A nanobody on the chi subunit of DNA polymerase III, change by change

The starting design is a nanobody, a single antibody domain, placed against the chi subunit of DNA polymerase III from Verticiella. Every structure and every outcome here is computed; nothing has been measured, so whether any of these designs really binds is unknown. Residues are numbered sequentially along each chain as shown.

Target, the chi subunit: MADVHFSFNAPDRLLTACHLAAAHYREGGRLAVYCSDKRRLHAYNRLLWEYERGAFVPHLPAADPLAERTPIVLYDSPPPAEARIVLNLDDACVPEAQAYERILEVVGGGDAERERARRRWRDYQQAGHTIHRQDIANAE
Starting nanobody: EVKLVESGGGLVQPGGSLRLSCAASGSLSLIEDVGWYRQTPGKQRDLVADITSRGTTDYGDSVKGRFTISRDNTKNTVYLQMNSLKPEDTAVYYCYGLTEDLEEYWGQGTQVTVSS

The modelled nanobody sits on a target surface rich in arginine, where helices carry Arg114, Arg118, Arg119 and Arg122 around the aromatic Trp121. Several binder acids face these positive charges: Glu32 and Asp33 in the first binding loop, and Asp50 and Asp58 in and near the second. The third loop brings a greasy patch, with Leu98 against Arg118 and Trp121, and Leu102 against those two and Phe6. Beside them, Asp101 touches Phe8 and its backbone hydrogen-bonds to Arg133, Glu104 hydrogen-bonds to Trp121, and Glu100 lies near the target's Asp111, which has the same charge. The framework residues Arg45, Asp46 and Leu47 hydrogen-bond to Gln126 at the edge.

Trial 1 makes three changes to the starting design: Asp58 to Asn, Thr99 to Ile and Asp101 to Glu. The result is a far poorer predicted binder, so the starting design remains the running best. Asp58 had a salt bridge with the target's Arg119, and Asn, being neutral, cannot form one; that may be part of the loss. The model finds no reliable placement for the variant, so its contacts can't be compared, and the three changes can't be separated.

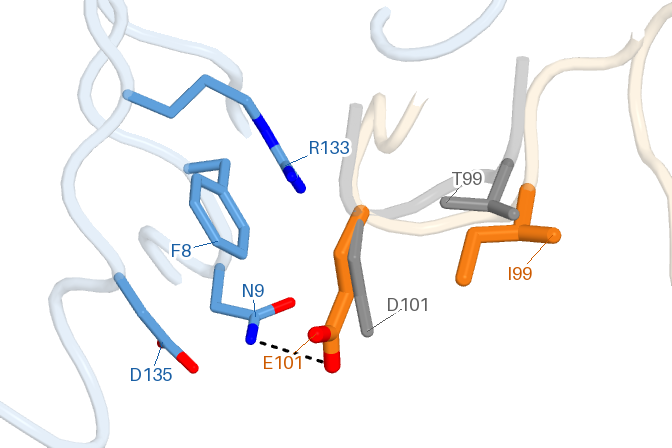
Asp101 to Glu and Thr99 to Ile near the target's Phe8, Asn9, Arg133 and Asp135, with the old side chains gray, the new ones orange and the target's residues blue. Here and below, any dashes link polar atoms that lie close in one sampled model; some don't hold up in repeat predictions, and the text doesn't count them.

Trial 2 makes a single change, Leu102 to Phe, in the third loop. The variant is predicted to bind more tightly and becomes the running best. Leu102 rested against the target's Phe6, Arg118 and Trp121; Phe102 keeps all three and also reaches Phe8, Val107 and Ala117, while the backbone hydrogen bond to Arg133 stays. The larger aromatic ring probably covers more of this greasy pocket, and because the change stands alone, the predicted gain belongs to it.

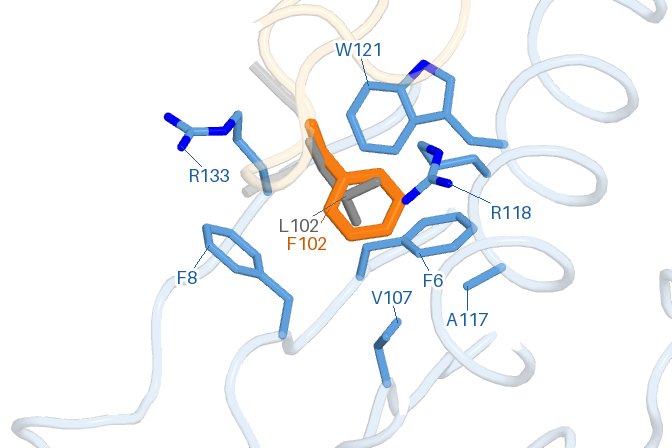
Leu102 to Phe among the target's Phe6, Phe8, Val107, Ala117, Arg118, Trp121 and Arg133.

Trial 3 changes Glu32 to Asp, Thr52 to Ser and Glu104 to Asn. The modelled interaction gets weaker, and none of the three is kept. Asp32 gains a salt bridge with the target's Arg118, and position 52 has only a faint contact with Glu115 either way. At position 104, however, Glu had a hydrogen bond to Trp121 and lay against it, while Asn makes only slight contact there and with Gln125. The shorter side chain may simply not reach far enough.

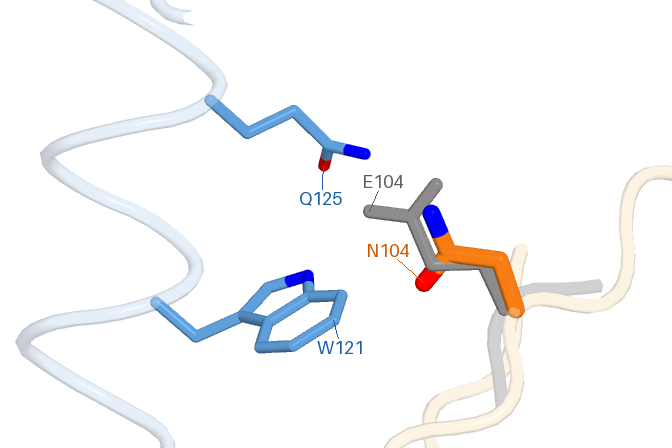
Glu104 to Asn beside the target's Trp121 and Gln125.

Trial 4 again changes Glu32 to Asp, now together with Glu100 to Arg. This pair is a better predicted binder, and both changes are carried forward. Asp32 forms the salt bridge with the target's Arg118 once more. Glu100 had been paired with Arg114; Arg100 lies against that same residue despite the matching charge, and Arg45 loses its backbone hydrogen bond to Gln126. The contacts alone don't explain the gain, nor do they show which change brings it.

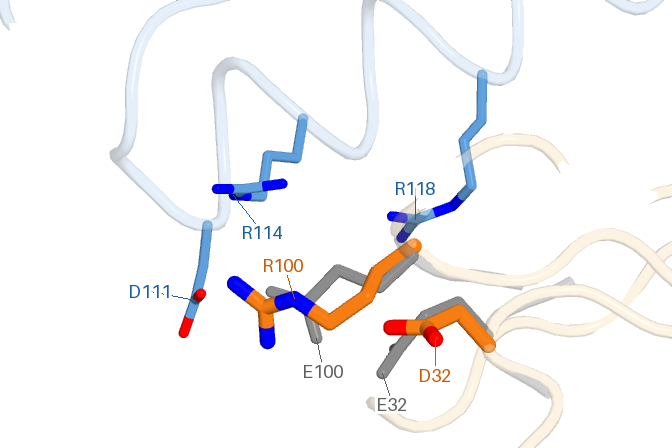
Glu100 to Arg and Glu32 to Asp near the target's Asp111, Arg114 and Arg118.

Trial 5 changes Thr52 to Ser, Thr99 to Ser and Asp101 to Tyr. By the score it is far inferior to the running best, which stands. Yet the contacts look healthy: Ser52 keeps a hydrogen bond to the target's Glu115, and Tyr101 touches Phe8 and Asn9 while its backbone still bonds to Arg133. Tyr is much bulkier than Asp and carries no charge, which may be costly in this spot, but the contacts don't show it.

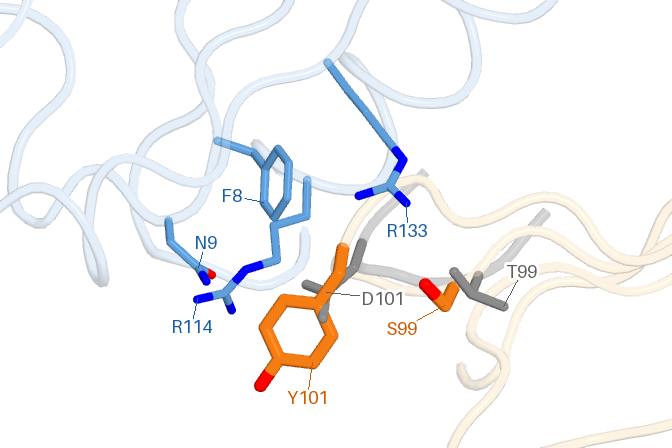
Asp101 to Tyr and Thr99 to Ser near the target's Phe8, Asn9, Arg114 and Arg133.

Trial 6 combines Asp33 to Glu with Leu98 to Phe. The variant is predicted to bind more weakly, and the running best is unchanged. Glu33 keeps the salt bridges with the target's Arg118 and Arg122, and Phe98 still covers Arg118 and Trp121. Elsewhere, Phe102 loses touch with Phe6, and Glu104 with Trp121, while Asp101 gains a hydrogen bond to Asn9. With gains and losses mixed, the contacts don't settle the cause.

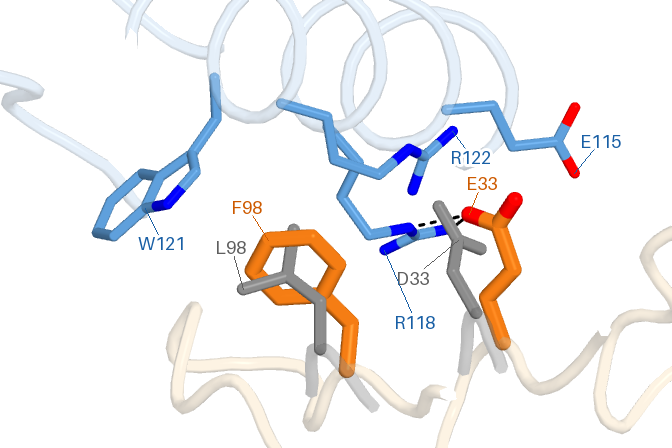
Asp33 to Glu and Leu98 to Phe near the target's Glu115, Arg118, Trp121 and Arg122.

Trial 7 brings Asp33 to Ser, Arg54 to Trp and, again, Leu98 to Phe. The modelled interaction gets much weaker, and all three are dropped. Ser33 still touches the target's Arg118 but has lost the salt bridges with Arg118 and Arg122. Trp54 likewise gives up Arg54's salt bridge with Glu115. Replacing charged side chains with uncharged ones on so charged a surface is a likely reason, though Phe98 shares the trial.

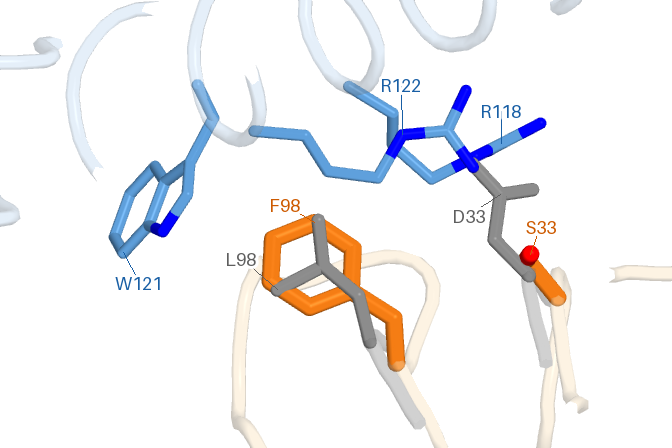
Leu98 to Phe and Asp33 to Ser near the target's Arg118, Trp121 and Arg122.

Trial 8 changes Asp58 to Glu, Leu98 to Phe and Glu104 to Gln. Together they make a superior design by the score, and it becomes the running best. Asp58 paired with the target's Arg119; Glu58, one carbon longer, pairs with both Arg119 and Arg122, probably thanks to that reach. Phe98 covers Arg122 as well as Arg118 and Trp121. Gln104 gives up Trp121 but holds its hydrogen bond to Gln125. The gain can't be divided among the three.

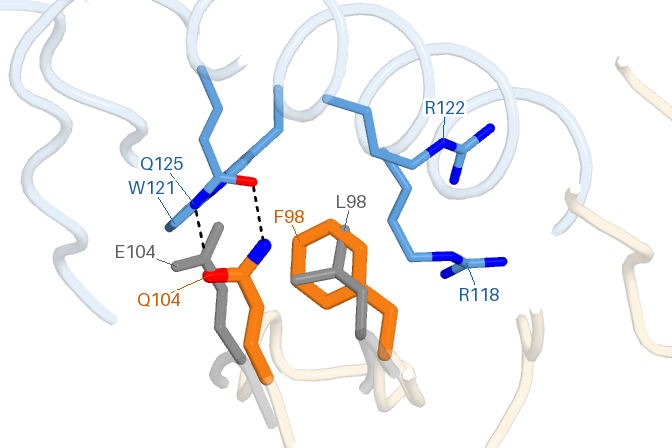
Leu98 to Phe and Glu104 to Gln near the target's Arg118, Trp121, Arg122 and Gln125.

Trial 9 changes Leu30 to Ala, Asp33 to Glu and Thr52 to His. It proves a far poorer predicted binder, and the running best stays. Residue 30 has no lasting contact before or after. Glu33 keeps its salt bridges with the target's Arg118 and Arg122 but now also lies close to Glu115, where like charges may repel. His52 still rests against Glu115 without the hydrogen bond that Thr52 made.

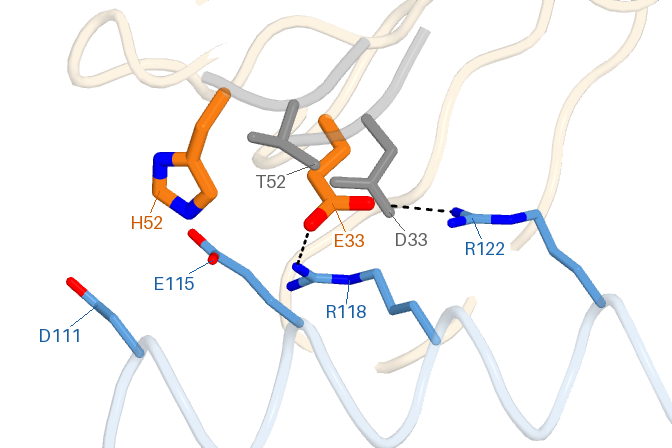
Asp33 to Glu and Thr52 to His near the target's Asp111, Glu115, Arg118 and Arg122.

Trial 10 pairs Thr52 to His with Ile31 to Leu and Glu103 to Gln. The variant is predicted to bind more weakly, and nothing is carried forward. Residue 31 makes no steady contact in either form. Gln103 gains a hydrogen bond to the target's Arg133, which Glu103 only grazed, whereas His52 again loses the one to Glu115. That lost bond, with nothing taking its place at position 52, may contribute.

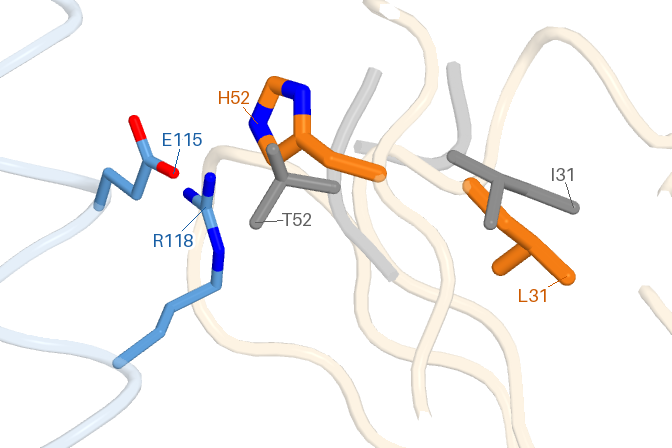
Thr52 to His and Ile31 to Leu near the target's Glu115 and Arg118.

Trial 11 keeps that theme with Asp33 to Glu, Thr52 to His and Glu103 to Gln. Once more the modelled interaction is weaker, and the running best holds its place. Glu33 preserves both salt bridges, His52 touches the target's Glu115 without a hydrogen bond, and Gln103 bonds to Arg133. Swapping Glu103 for a neutral residue does remove a negative charge near that arginine, a possible cost that the new bond may not repay.

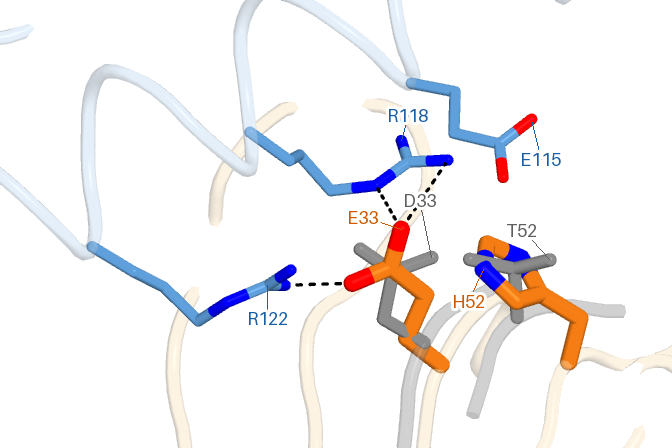
Asp33 to Glu and Thr52 to His near the target's Glu115, Arg118 and Arg122.

Trial 12 changes Thr52 to Ser, Thr99 to Ser and Gln104 back to Glu. This, too, is a poorer predicted binder, so Gln104 and both threonines stay. The direct contacts scarcely move: Ser52 keeps its hydrogen bond to the target's Glu115, and Glu104 keeps the one to Gln125. Away from the changes, Asp101 loses a salt bridge with Arg114. The contacts offer no firm explanation.

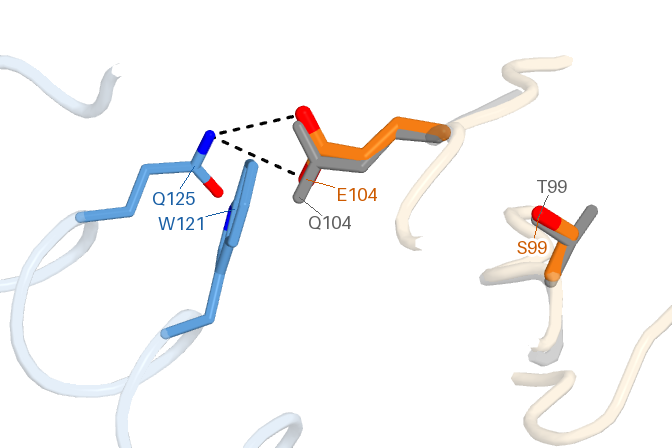
Gln104 to Glu and Thr99 to Ser near the target's Trp121 and Gln125.

Trial 13 changes Asp33 to Glu, Asp50 to Ser and Thr52 to His. The set is predicted to bind more tightly and becomes the running best. Ser50 abandons Asp50's salt bridge with the target's Arg122, but Glu33 still pairs with that arginine, and Tyr37 now lies against it. His52 trades its hydrogen bond to Glu115 for one to Arg118, which may help. Other contacts are lost, including Asp101's salt bridge with Arg114, so the balance is not obvious, and no single change can claim the gain.

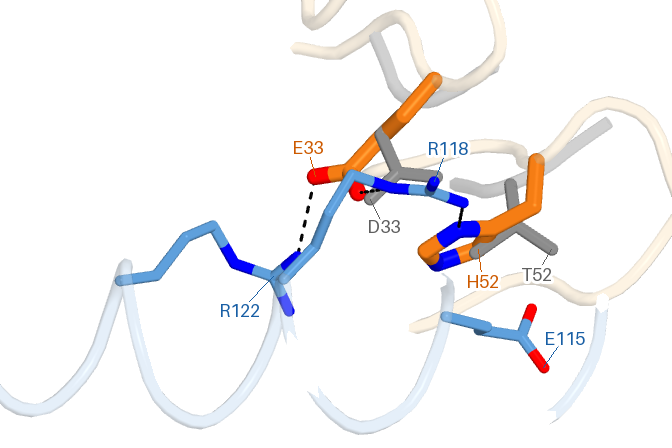
Asp33 to Glu and Thr52 to His near the target's Glu115, Arg118 and Arg122.

Trial 14 changes Asp32 to Ser, Phe98 to Ala and Asp101 to Tyr. The modelled interaction becomes far weaker, and the running best stays. No dependable placement emerges. Before the changes, Asp32 paired with the target's Arg118, Phe98 covered Arg118, Trp121 and Arg122, and Asp101 bonded to Asn9. Ser has no charge for the arginine and Ala is too small to cover the same surface, so both losses may matter.

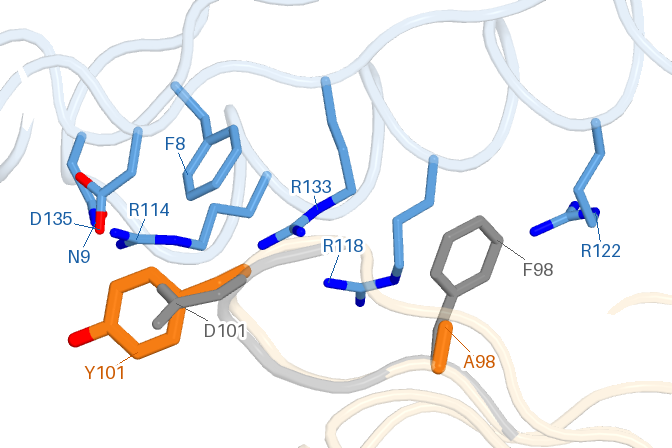
Asp101 to Tyr and Phe98 to Ala, the variant laid onto the earlier design's pose, near the target's Phe8, Asn9, Arg114, Arg118, Arg122, Arg133 and Asp135.

Trial 15 changes Thr56 to Lys, Arg100 to Tyr and Glu103 to Trp. By the score it is greatly inferior, and all three are set aside. In the running best, Arg100 has a salt bridge with the target's Asp111 and lies along Arg114, while Thr56 and Glu103 have only marginal contacts. Tyr cannot supply the positive charge that Asp111 pairs with, a plausible part of the loss, but the variant has no trustworthy pose to check.

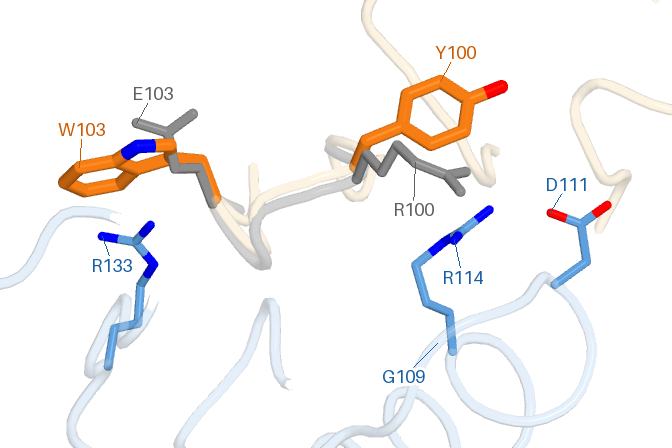
Arg100 to Tyr and Glu103 to Trp near the target's Gly109, Asp111, Arg114 and Arg133.

Trial 16 changes Glu58 back to Asp, Arg100 back to Glu and Phe102 to Met. The variant is predicted to bind much more weakly, and the running best is kept. Glu100 would set a negative charge near the target's Asp111, where Arg100 had an opposite one; this may hurt. Met102 also lacks the aromatic ring that lay among Phe8, Val107, Ala117, Arg118 and Trp121. The model settles on no clear pose, and the effects can't be told apart.

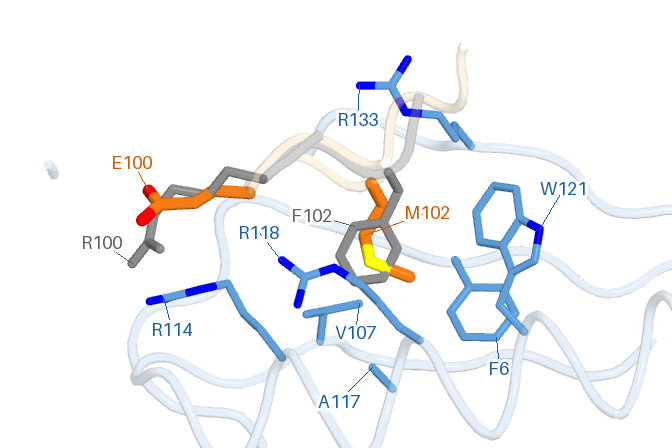
Phe102 to Met and Arg100 to Glu near the target's Phe6, Val107, Arg114, Ala117, Arg118, Trp121 and Arg133.

Trial 17 changes Phe98 to Arg, Arg100 to Gly and Phe102 to Arg. It is a far poorer predicted binder, and none of it is retained. Both phenylalanines lay against the target's Arg118 and Trp121, so the new arginines would bring positive charge to an already positive surface, a likely source of repulsion. Gly100 has no side chain to pair with Asp111. Again the variant's placement is too uncertain to compare.

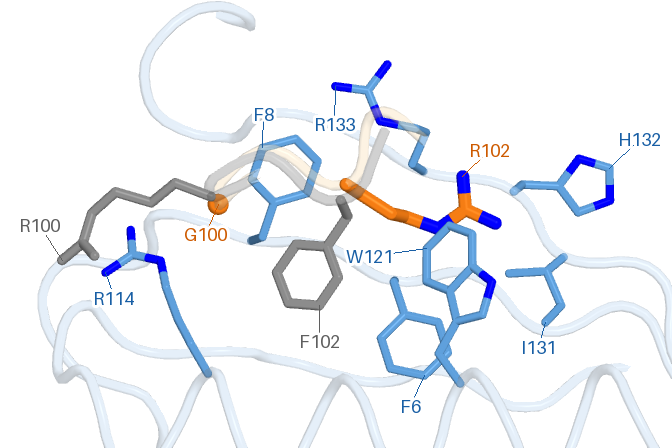
Phe102 to Arg and Arg100 to Gly, the variant laid onto the earlier design's pose, near the target's Phe6, Phe8, Arg114, Trp121, Ile131, His132 and Arg133.

Trial 18 changes Glu33 back to Asp, Arg100 to Pro and Glu103 to Lys. The modelled interaction weakens greatly, and the running best stands. Pro100 cannot keep the salt bridge with the target's Asp111, and Lys103 would put a positive charge near Arg133; either may count. Asp33 keeps the acid's charge and served in earlier designs, so it is not an obvious culprit. No convincing pose is available to decide.

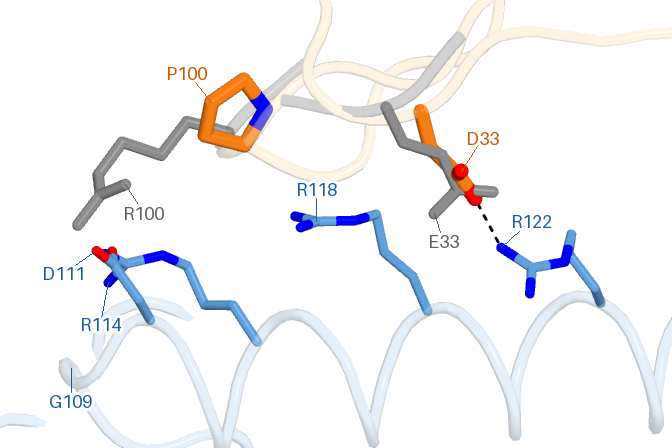
Glu33 to Asp and Arg100 to Pro near the target's Gly109, Asp111, Arg114, Arg118 and Arg122.

The overall best is therefore the design from trial 13, predicted to bind far more tightly than the starting one. It differs by Glu32 to Asp, Asp33 to Glu, Asp50 to Ser, Thr52 to His, Asp58 to Glu, Leu98 to Phe, Glu100 to Arg, Leu102 to Phe and Glu104 to Gln.

Final nanobody: EVKLVESGGGLVQPGGSLRLSCAASGSLSLIDEVGWYRQTPGKQRDLVASIHSRGTTEYGDSVKGRFTISRDNTKNTVYLQMNSLKPEDTAVYYCYGFTRDFEQYWGQGTQVTVSS

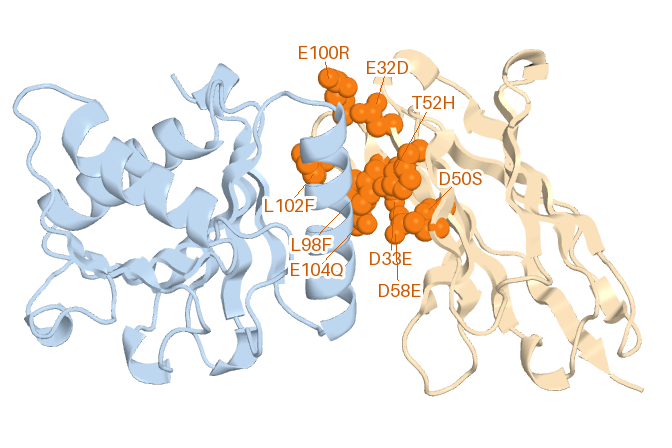
The whole final complex, with the target pale blue, the binder pale orange and the side chains that differ from the start shown as orange spheres.

What this target seems to want is negative charge around its arginines and aromatic bulk in the middle. The predictions favor acids at binder positions 32, 33 and 58, facing the target's Arg118, Arg119 and Arg122. Neutral replacements appear only in variants that fare far worse. Glu at 58 reaches both Arg119 and Arg122, but at 33 the choice between Asp and Glu depends on the accompanying changes. Not every acid is needed: Ser50 belongs to the best design.

At the center, position 102 favors Phe, the one preference shown by a change made alone. Position 98 also appears to suit Phe, though it loses in two combinations before succeeding in a third. Small or positively charged replacements at 98, and Met or Arg at 102, occur only in much weaker predicted binders. Position 100 favors Arg, which pairs with the target's Asp111; Glu, Tyr, Gly and Pro all fare badly there, always in company.

Asp101 is best left alone, since Glu and Tyr both accompany large predicted losses. Position 104 leans toward Gln, with Asn perhaps too short, and Glu103 is safer kept than replaced. At 52, His succeeds only in the combination where it bonds to Arg118, so it is a choice to test with its neighbors. Above all, the predictions advise against adding positive charge beside the arginines or stripping the acids that answer them. Because most changes came in groups, testing them singly would be the natural next step.